Engineer: The target is a peptide ABC transporter substrate-binding protein from Pseudomonadota, or possibly one domain of it: MMKESDWKKFKRIKDEALERFCADAMADFVAAIEKEDMSNHGRYLYLFKLVQNADKRLGLLFDGHSRSKAQLQLMLIRSEGLVEDHQLAGLSAELLKATEPKNTKPQVR

The starting antibody Fv, numbered sequentially along each chain, is: VH: QVQLQESGPGLVKPSETLSLTCTVSGFSLSDLYIHWVRQAPGKGLEWLGVINYQGKSKYNTPFTSRLTISVDTSKNQFSLKLSSVTAADTAVYYCARLEPPDGDHWGQGTLVTVSS VL: EIVLTQSPDFQSVTPKEKVTITCRASQSVRIFLHWYQQKPDQSPKLLIKHISELVSGIPSRFSGSGSGTDFTLTINSLEAEDAATYYCQQDLKSPLTFGQGTKLEIK

Predicted complex (target, then binder):
């Protein structure tokens, strides 16, 4: 469904969003390492858990590089604040509508 | 696994010292940090301080002159002493472990009333 | 010290409705923002850790969102047992601080 022009722009958006995600995650890991109210063993275990959780989230946002996943991934990337408005310029109106961030919950049936 | 239980007198006179004990059981005491939190009747939660099993502590700023938190590793007990109490120190006092990965663990709390 | 300001202080809500509670931090707390529930005469209970991680055993009608300084706790379909006081809490920096609390009552 995704047009070739949208696909090319999405690939760039995804690469840049991945770097932003990792930068944010690394800052959180540093904060955990520097906590003054935990032992070395406690901070080790805490960091391990934070990395595991970040990796699960990374997988949801970025794993798989196909047009079939791109629409969901772009919606998640937008809802996470990992893309700036100027980066969305030039995407089709159809794709922008389909990836609107405020549609994160399923409709009740 | 971790269990916490506060104990101490329920009534303390103004200007005296409030003294509480938190008895802890569970694995891995060497990485254990115990927080003290209080809640005045009908009010919110107020963090008092934290201490680890090695006796390293940190206090909330307003309490640094009155509060002592300590540990007795032979009894697995953490203690809180608050000197020069007033009616404003009337609260439910909790000891708690406030750390991941398995969520929080709170004692049931003990009410201390400061009354003259 | 990082001040957490909750809104509203009090809310009376009809069962099955969506409830939104906000927490604003005086400076960024990154992901280190947690939500507690406290029922009368009980110890606080952790609901959500790290903004949006639902604690095991907590009903899925609870969710958390936000980033940095602005956070939201949502109860999608309020149940009677959700009547309680809710607190946000940060542990990025000492001293650990709590919001002033939001009391939810059932109409």
């Amino acid at each position: 469904m995704m047009k070739e022009s949208d696909w090319k722009k999405f690939k760039r958006i995804k690469d840049e969003a991945l770097e932003r995600f990792c930068a944010d995650a690394m800052a959180d890991f540093v904060a955990a390492i520097e906590k003054e109210d935990m032992s070395n063993h406690g901070r080790y275990l805490y960091l391990f858990k934070l990395v595991q959780n970040a990796d699960k989230r990374l997988g949801l946002l970025f794993d798989g590089h196909s047009r079939s996943k791109a629409q969901l991934q772009l919606m998640l990337i937008r809802s996470e604040g990992l893309v700036e408005d100027h980066q969305l310029a030039g995407l089709s109106a159809e794709l922008l509508k389909a990836t609107e961030p405020k549609n994160t919950k399923p409709q009740v049936r | 696994q971790v269990q916490l239980q506060e104990s101490g007198p329920g009534l303390v006179k103004p200007s005296e010292t409030l003294s509480l004990t938190c008895t802890v059981s569970g694995f891995s005491l060497s990485d254990l940090y115990i927080h003290w939190v209080r809640q005045a009747p009908g009010k919110g939660l107020e963090w008092l301080g934290v201490i680890n099993y090695q006796g390293k502590s940190k206090y909330n700023t307003p309490f640094t002159s009155r509060l002592t938190i300590s540990v007795d590793t032979s009894k697995n007990q953490f203690s809180l002493k608050l000197s020069s109490v007033t009616a404003a120190d009337t609260a439910v006092y909790y000891c708690a472990r406030l750390e991941p990965p398995d969520g929080d663990h709170w004692g049931q709390g003990t009410l201390v009333t400061v009354s003259s | 010290e990082i001040v957490l300001t909750q809104s509203p202080d009090f809310q009376s809500v009809t069962p099955k409705e969506k409830v939104t509670i906000t927490c604003r931090a005086s400076q960024s707390v990154r992901i280190f923002l947690h939500w507690y529930q406290q029922k009368p005469d009980q110890s606080p209970k952790l609901l959500i850790k790290h903004i949006s991680e639902l604690v095991s055993g907590i009903p899925s009608r609870f969710s958390g969102s936000g980033s940095g300084t602005d956070f939201t706790l949502t109860i999608n379909s309020l149940e009677a047992e959700d009547a309680a006081t809710y607190y946000c809490q940060q542990d990025l920096k000492s001293p650990l601080t709590f919001g002033q609390g939001t009391k939810l009552e059932i109409k």

Analyst: All structures and outcomes here are computed predictions, not measurements.

Engineer: Heavy-chain Tyr33, in CDR-H1, rests against target loop residues Asp37, Met38 and Ser39 and hydrogen-bonds to the Met38 backbone. Would Y33F make the binder better?

Analyst: Probably not; predicted binding looks unchanged, so the start remains the working design. Phenylalanine keeps the packing without the hydrogen bond, suggesting the hydroxyl adds little.

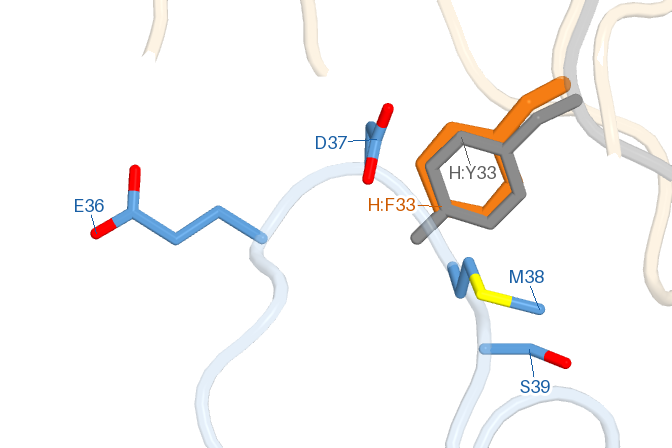
Heavy-chain Y33F, with the old side chain gray, the new one orange, and target Glu36, Asp37, Met38 and Ser39 blue. Here and below, any dashes link polar atoms that lie close in one sampled model; only those that persist from model to model count as bonds in the text.

Engineer: Light-chain His50, in CDR-L2, touches and hydrogen-bonds to Tyr46 on a target helix. Is binding worse or better with H50Y?

Analyst: Worse, as predicted. The new tyrosine meets target Lys49 instead, and the antibody shifts, gaining heavy-chain hydrogen bonds to the target loop but losing light-chain contacts with target Asp24 and Asp28. The larger ring may not fit histidine's place.

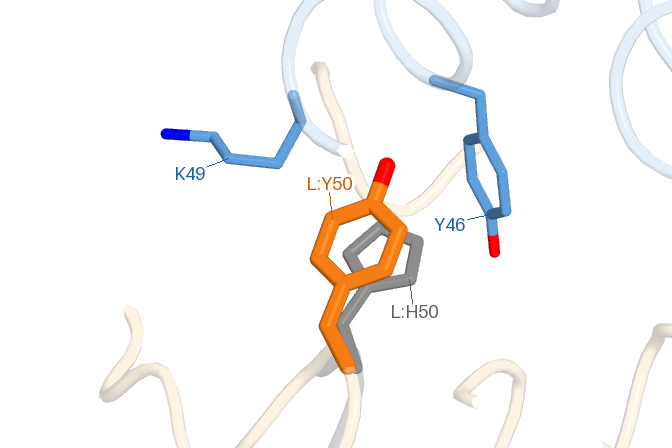
Light-chain H50Y with target Tyr46 and Lys49, the old binder superimposed on the new pose.

Engineer: Light-chain Ile31, in CDR-L1, leans on the target's helical Asp28. Is I31H a gain or a loss?

Analyst: Seemingly a loss in predicted binding. The model cannot place this design reliably, so contacts offer no explanation.

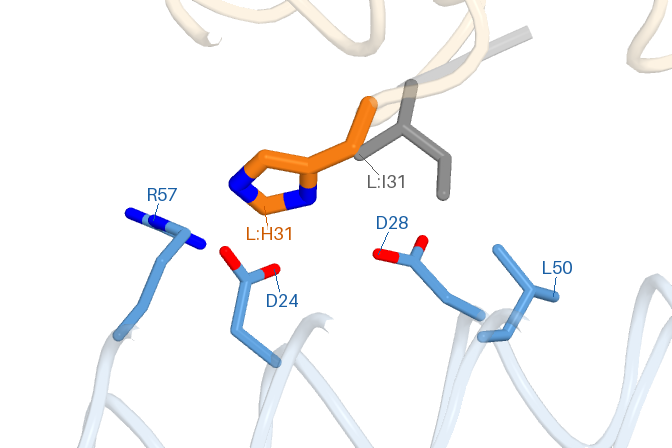
Light-chain I31H with target Asp24, Asp28, Leu50 and Arg57.

Engineer: Heavy-chain Asp31, in CDR-H1, only grazes target Ser39, His41 and Gly42. Does D31Q give the target a stronger partner than the working design?

Analyst: No, a weaker one is predicted. Glutamine packs and hydrogen-bonds with target His41, and light-chain Ile31 reaches target Leu50, but light-chain Phe32 leaves target Asp28. That loss may outweigh the additions.

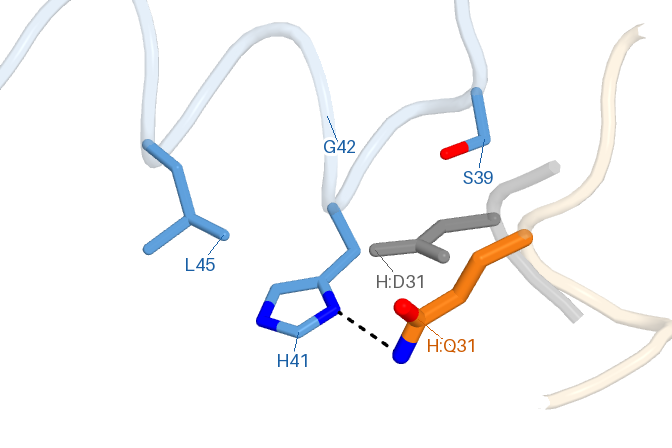
Heavy-chain D31Q with target Ser39, His41, Gly42 and Leu45.

Engineer: Heavy-chain Pro101, in CDR-H3, makes no lasting contact with the target. Would P101V improve the binder?

Analyst: Probably, yes, and by a large predicted margin, so it enters the working design. Valine lies against target Tyr46, while heavy-chain Pro100 now also reaches target Met38. A branched hydrophobic side chain likely suits the aromatic ring, and removing a proline may let the loop settle closer.

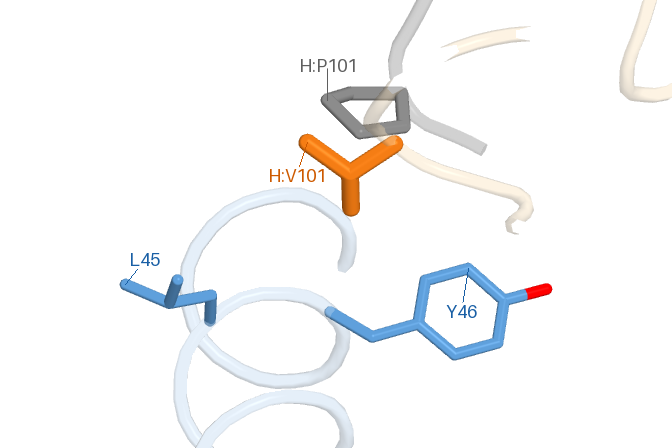
Heavy-chain P101V with target Leu45 and Tyr46.

Engineer: Next door, heavy-chain Pro100 now touches target Met38 and Tyr46. Is binding worse or better with P100G?

Analyst: Far worse in the prediction. Glycine holds neither residue, and new light-chain contacts with target Leu50 and Asn53 do not compensate. Proline probably supplies both nonpolar surface and loop stiffness.

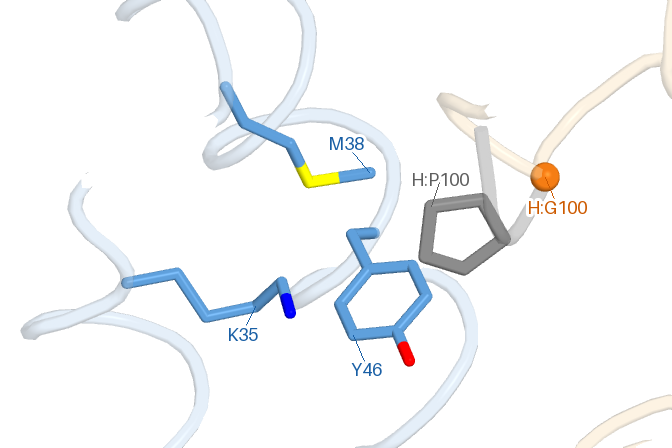
Heavy-chain P100G with target Lys35, Met38 and Tyr46.

Engineer: Light-chain Ile31 still sits against target Asp28. Is shortening it with I31V a gain or a loss?

Analyst: A large predicted loss. Valine still touches Asp28, and its light-chain neighbours add packing, but heavy-chain Val101 slips from target Tyr46 to Leu45. Isoleucine may help align distant parts of the interface.

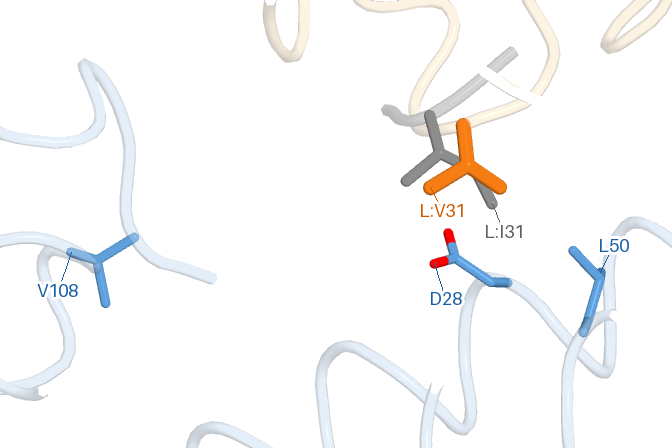
Light-chain I31V with target Asp28, Leu50 and Val108.

Engineer: Heavy-chain Lys58, in CDR-H2, forms a salt bridge with Glu36 in the target loop. Does K58N make a stronger partner?

Analyst: No, an equivalent one as modelled, so lysine stays. Asparagine has no consistent target contact, implying the bridge contributes little, as is common for charge pairs exposed to water.

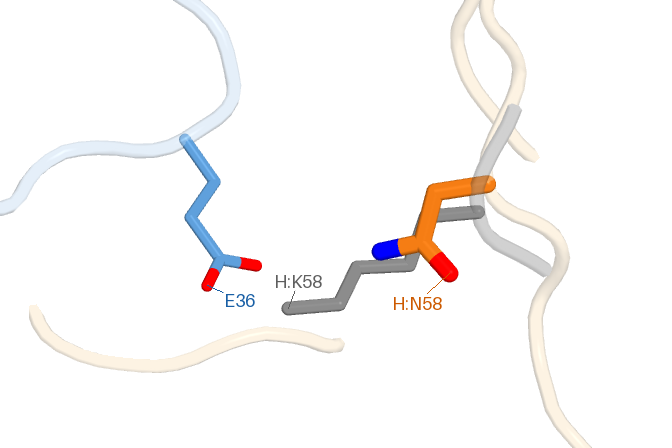
Heavy-chain K58N with target Glu36.

Engineer: Light-chain Arg30, in CDR-L1, salt-bridges target Asp28, touches Ala27 and hydrogen-bonds to the Asp24 backbone. Would R30V make the binder better?

Analyst: Probably not; predicted binding looks worse. The antibody repositions, putting valine against target Leu50 and Asn53. The heavy chain gains hydrogen bonds, but light-chain Ile31 and Phe32 come off target Asp28. Arginine's reach and charge likely anchor CDR-L1 on this acidic helix.

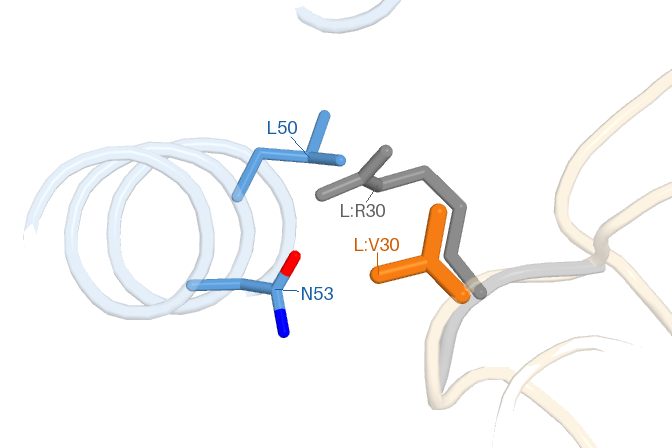
Light-chain R30V with target Leu50 and Asn53, the old binder superimposed on the new pose.

Engineer: Light-chain Ser94, in CDR-L3, has no stable hold on the target. Is binding worse or better with S94L?

Analyst: Better, by the prediction, and it joins heavy-chain P101V in the working design. Leucine rests on target Glu36, and heavy-chain His35 gains a hydrogen bond to target Asp37. Leucine plausibly covers the nonpolar stem of glutamate and steadies that loop.

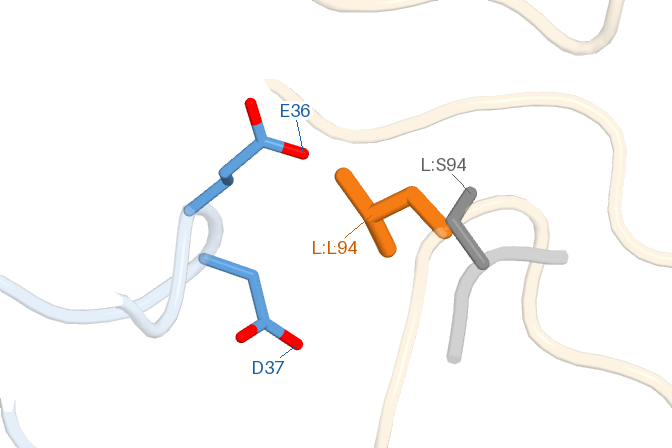
Light-chain S94L with target Glu36 and Asp37.

Engineer: Heavy-chain Val101 lies against target Tyr46. Is V101I a gain or a loss?

Analyst: Seemingly neither; the prediction is a wash, and valine stays. Isoleucine keeps target Tyr46 and adds Leu45, while heavy-chain Asp31 meets target Ser39. Valine may already cover the surface that matters.

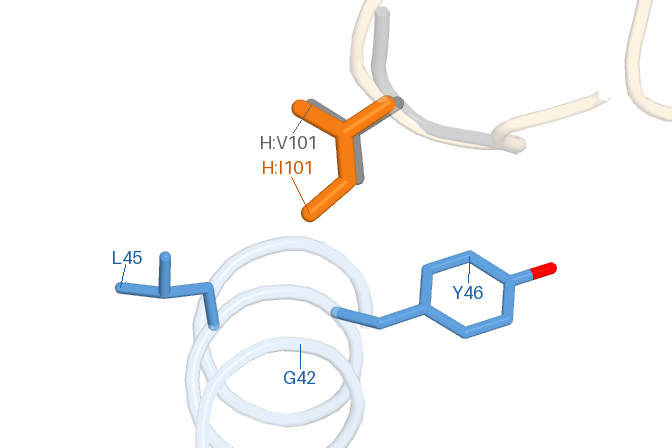
Heavy-chain V101I with target Gly42, Leu45 and Tyr46.

Engineer: Heavy-chain Tyr33 now covers target Asp37, Met38 and Ser39 without its earlier hydrogen bond. Does Y33F give a stronger partner in this setting?

Analyst: No, the predicted binding is again equivalent, and tyrosine stays. Phenylalanine covers the same residues, which points to the ring as the useful part.

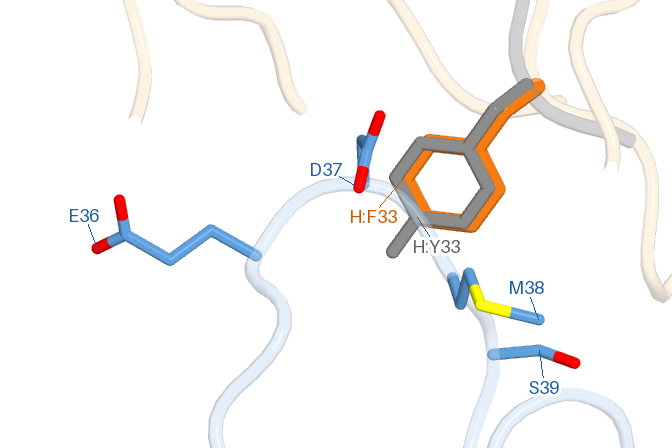
Heavy-chain Y33F with target Glu36, Asp37, Met38 and Ser39.

Engineer: Heavy-chain Asp31 hydrogen-bonds to target His41 in the working design. Would D31N improve the binder?

Analyst: Probably not; it looks unchanged in the model, so aspartate stays. Asparagine trades that bond for contact with target Ser39. Together with the glutamine design, this suggests bonding to His41 is worth little.

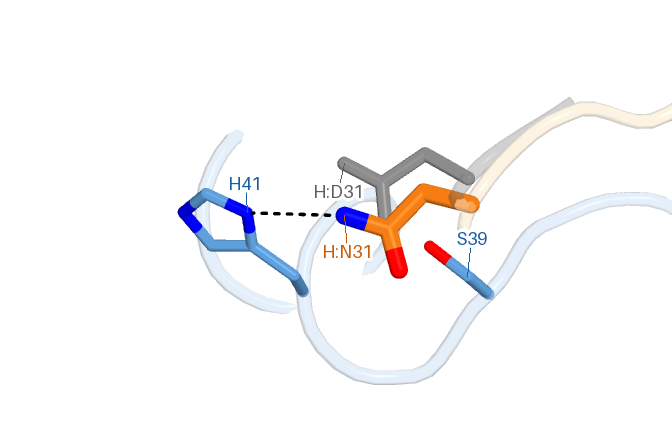
Heavy-chain D31N with target Ser39 and His41.

Engineer: Heavy-chain Y33K replaces the ring lying over target Asp37, Met38 and Ser39 with a flexible, positive side chain. Is binding worse or better?

Analyst: Much worse, as computed. Lysine salt-bridges Asp37 but abandons Met38 and Ser39. Heavy-chain His35, Lys58 and Pro100 also lose contacts with that target loop. A charge pair apparently cannot replace a broad aromatic face.

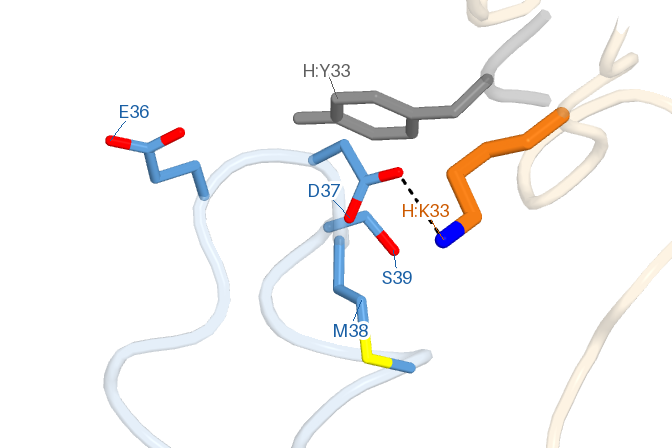
Heavy-chain Y33K with target Glu36, Asp37, Met38 and Ser39.

Engineer: Light-chain Arg30 still engages target Asp24, Ala27 and Asp28. Is R30W a gain or a loss?

Analyst: Seemingly a heavy loss in predicted binding. The placement is too uncertain to read new contacts, though tryptophan, like valine, lacks the charge to pair with Asp28.

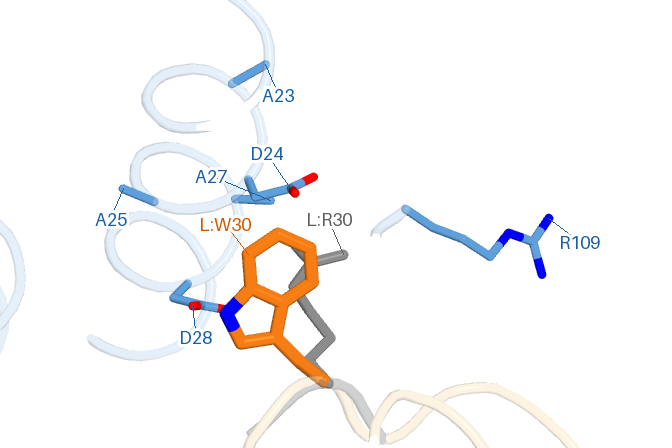
Light-chain R30W superimposed on the earlier design's pose, with target residues including Asp24, Ala27 and Asp28.

Engineer: Heavy-chain Val50, in CDR-H2, touches target Asp37. Does V50W give the target a stronger partner?

Analyst: No, an equivalent one is expected, so valine stays. Tryptophan spans target Glu36 and Asp37, while heavy-chain Lys58 loses its packing against Glu36. Target Lys49 gains contact with heavy-chain Val101 and a salt bridge with light-chain Glu53, but nears the like-charged light-chain Lys49. These changes may cancel.

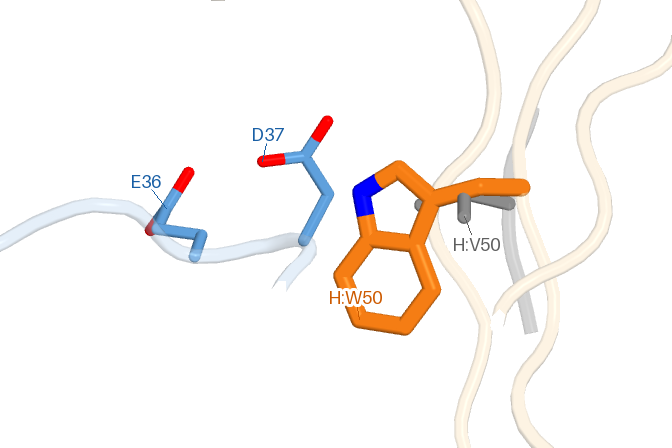
Heavy-chain V50W with target Glu36 and Asp37.

Engineer: Light-chain I31N puts a polar amide where isoleucine meets target Asp28. Would that mutation make the binder better?

Analyst: Probably not; the prediction looks far worse. Asparagine hydrogen-bonds to Asp28, but heavy-chain His35, Lys58 and Pro100 lose contacts with target Asp37, Glu36 and Tyr46, respectively. As with valine, the disturbance spreads, suggesting isoleucine's shape matters more than a local bond.

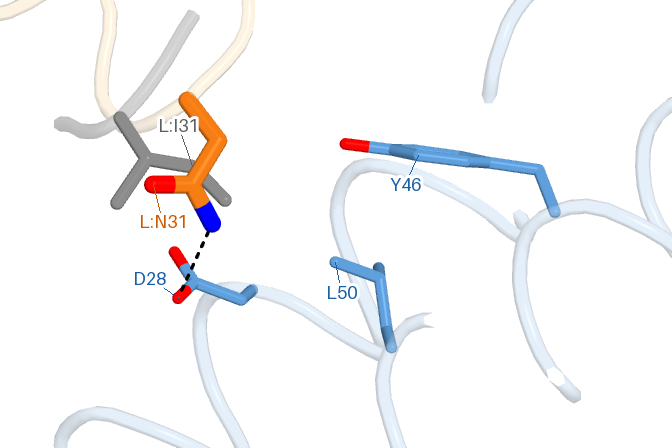
Light-chain I31N with target Asp28, Tyr46 and Leu50.

Engineer: Which design is best overall?

Analyst: The one carrying heavy-chain P101V and light-chain S94L. Its interface is confidently modelled, and it is predicted to bind far better than the start: VH: QVQLQESGPGLVKPSETLSLTCTVSGFSLSDLYIHWVRQAPGKGLEWLGVINYQGKSKYNTPFTSRLTISVDTSKNQFSLKLSSVTAADTAVYYCARLEPVDGDHWGQGTLVTVSS VL: EIVLTQSPDFQSVTPKEKVTITCRASQSVRIFLHWYQQKPDQSPKLLIKHISELVSGIPSRFSGSGSGTDFTLTINSLEAEDAATYYCQQDLKLPLTFGQGTKLEIK

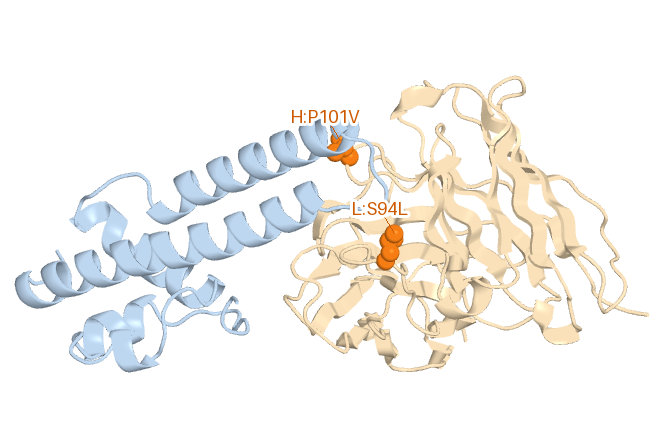
The final complex, with the target pale blue, the binder pale orange, and heavy-chain P101V and light-chain S94L as orange spheres.

Engineer: What does this target want from a binder?

Analyst: The predictions favor well-fitted nonpolar packing with a charged anchor. Around target Asp28, that means the long, positive light-chain Arg30 beside light-chain Ile31. Around target Tyr46, they favor light-chain His50, a rigid heavy-chain Pro100, and valine or isoleucine at heavy-chain 101. The target loop from Glu36 to Ser39 suits an aromatic ring at heavy-chain 33 and leucine at light-chain 94. Light-chain Phe32 and Asp91 and heavy-chain His35 also carry contacts, though no mutation tests them.

Both predicted gains come from placing hydrophobic side chains at positions that lacked steady contact. Heavy-chain 50 and 58 tolerate the replacements tried without benefit, and heavy-chain 31 accepts asparagine but fares worse with glutamine. The predictions argue against replacing light-chain Arg30 or Ile31, enlarging light-chain His50, putting glycine at heavy-chain 100, or giving up established packing for a new hydrogen bond or salt bridge.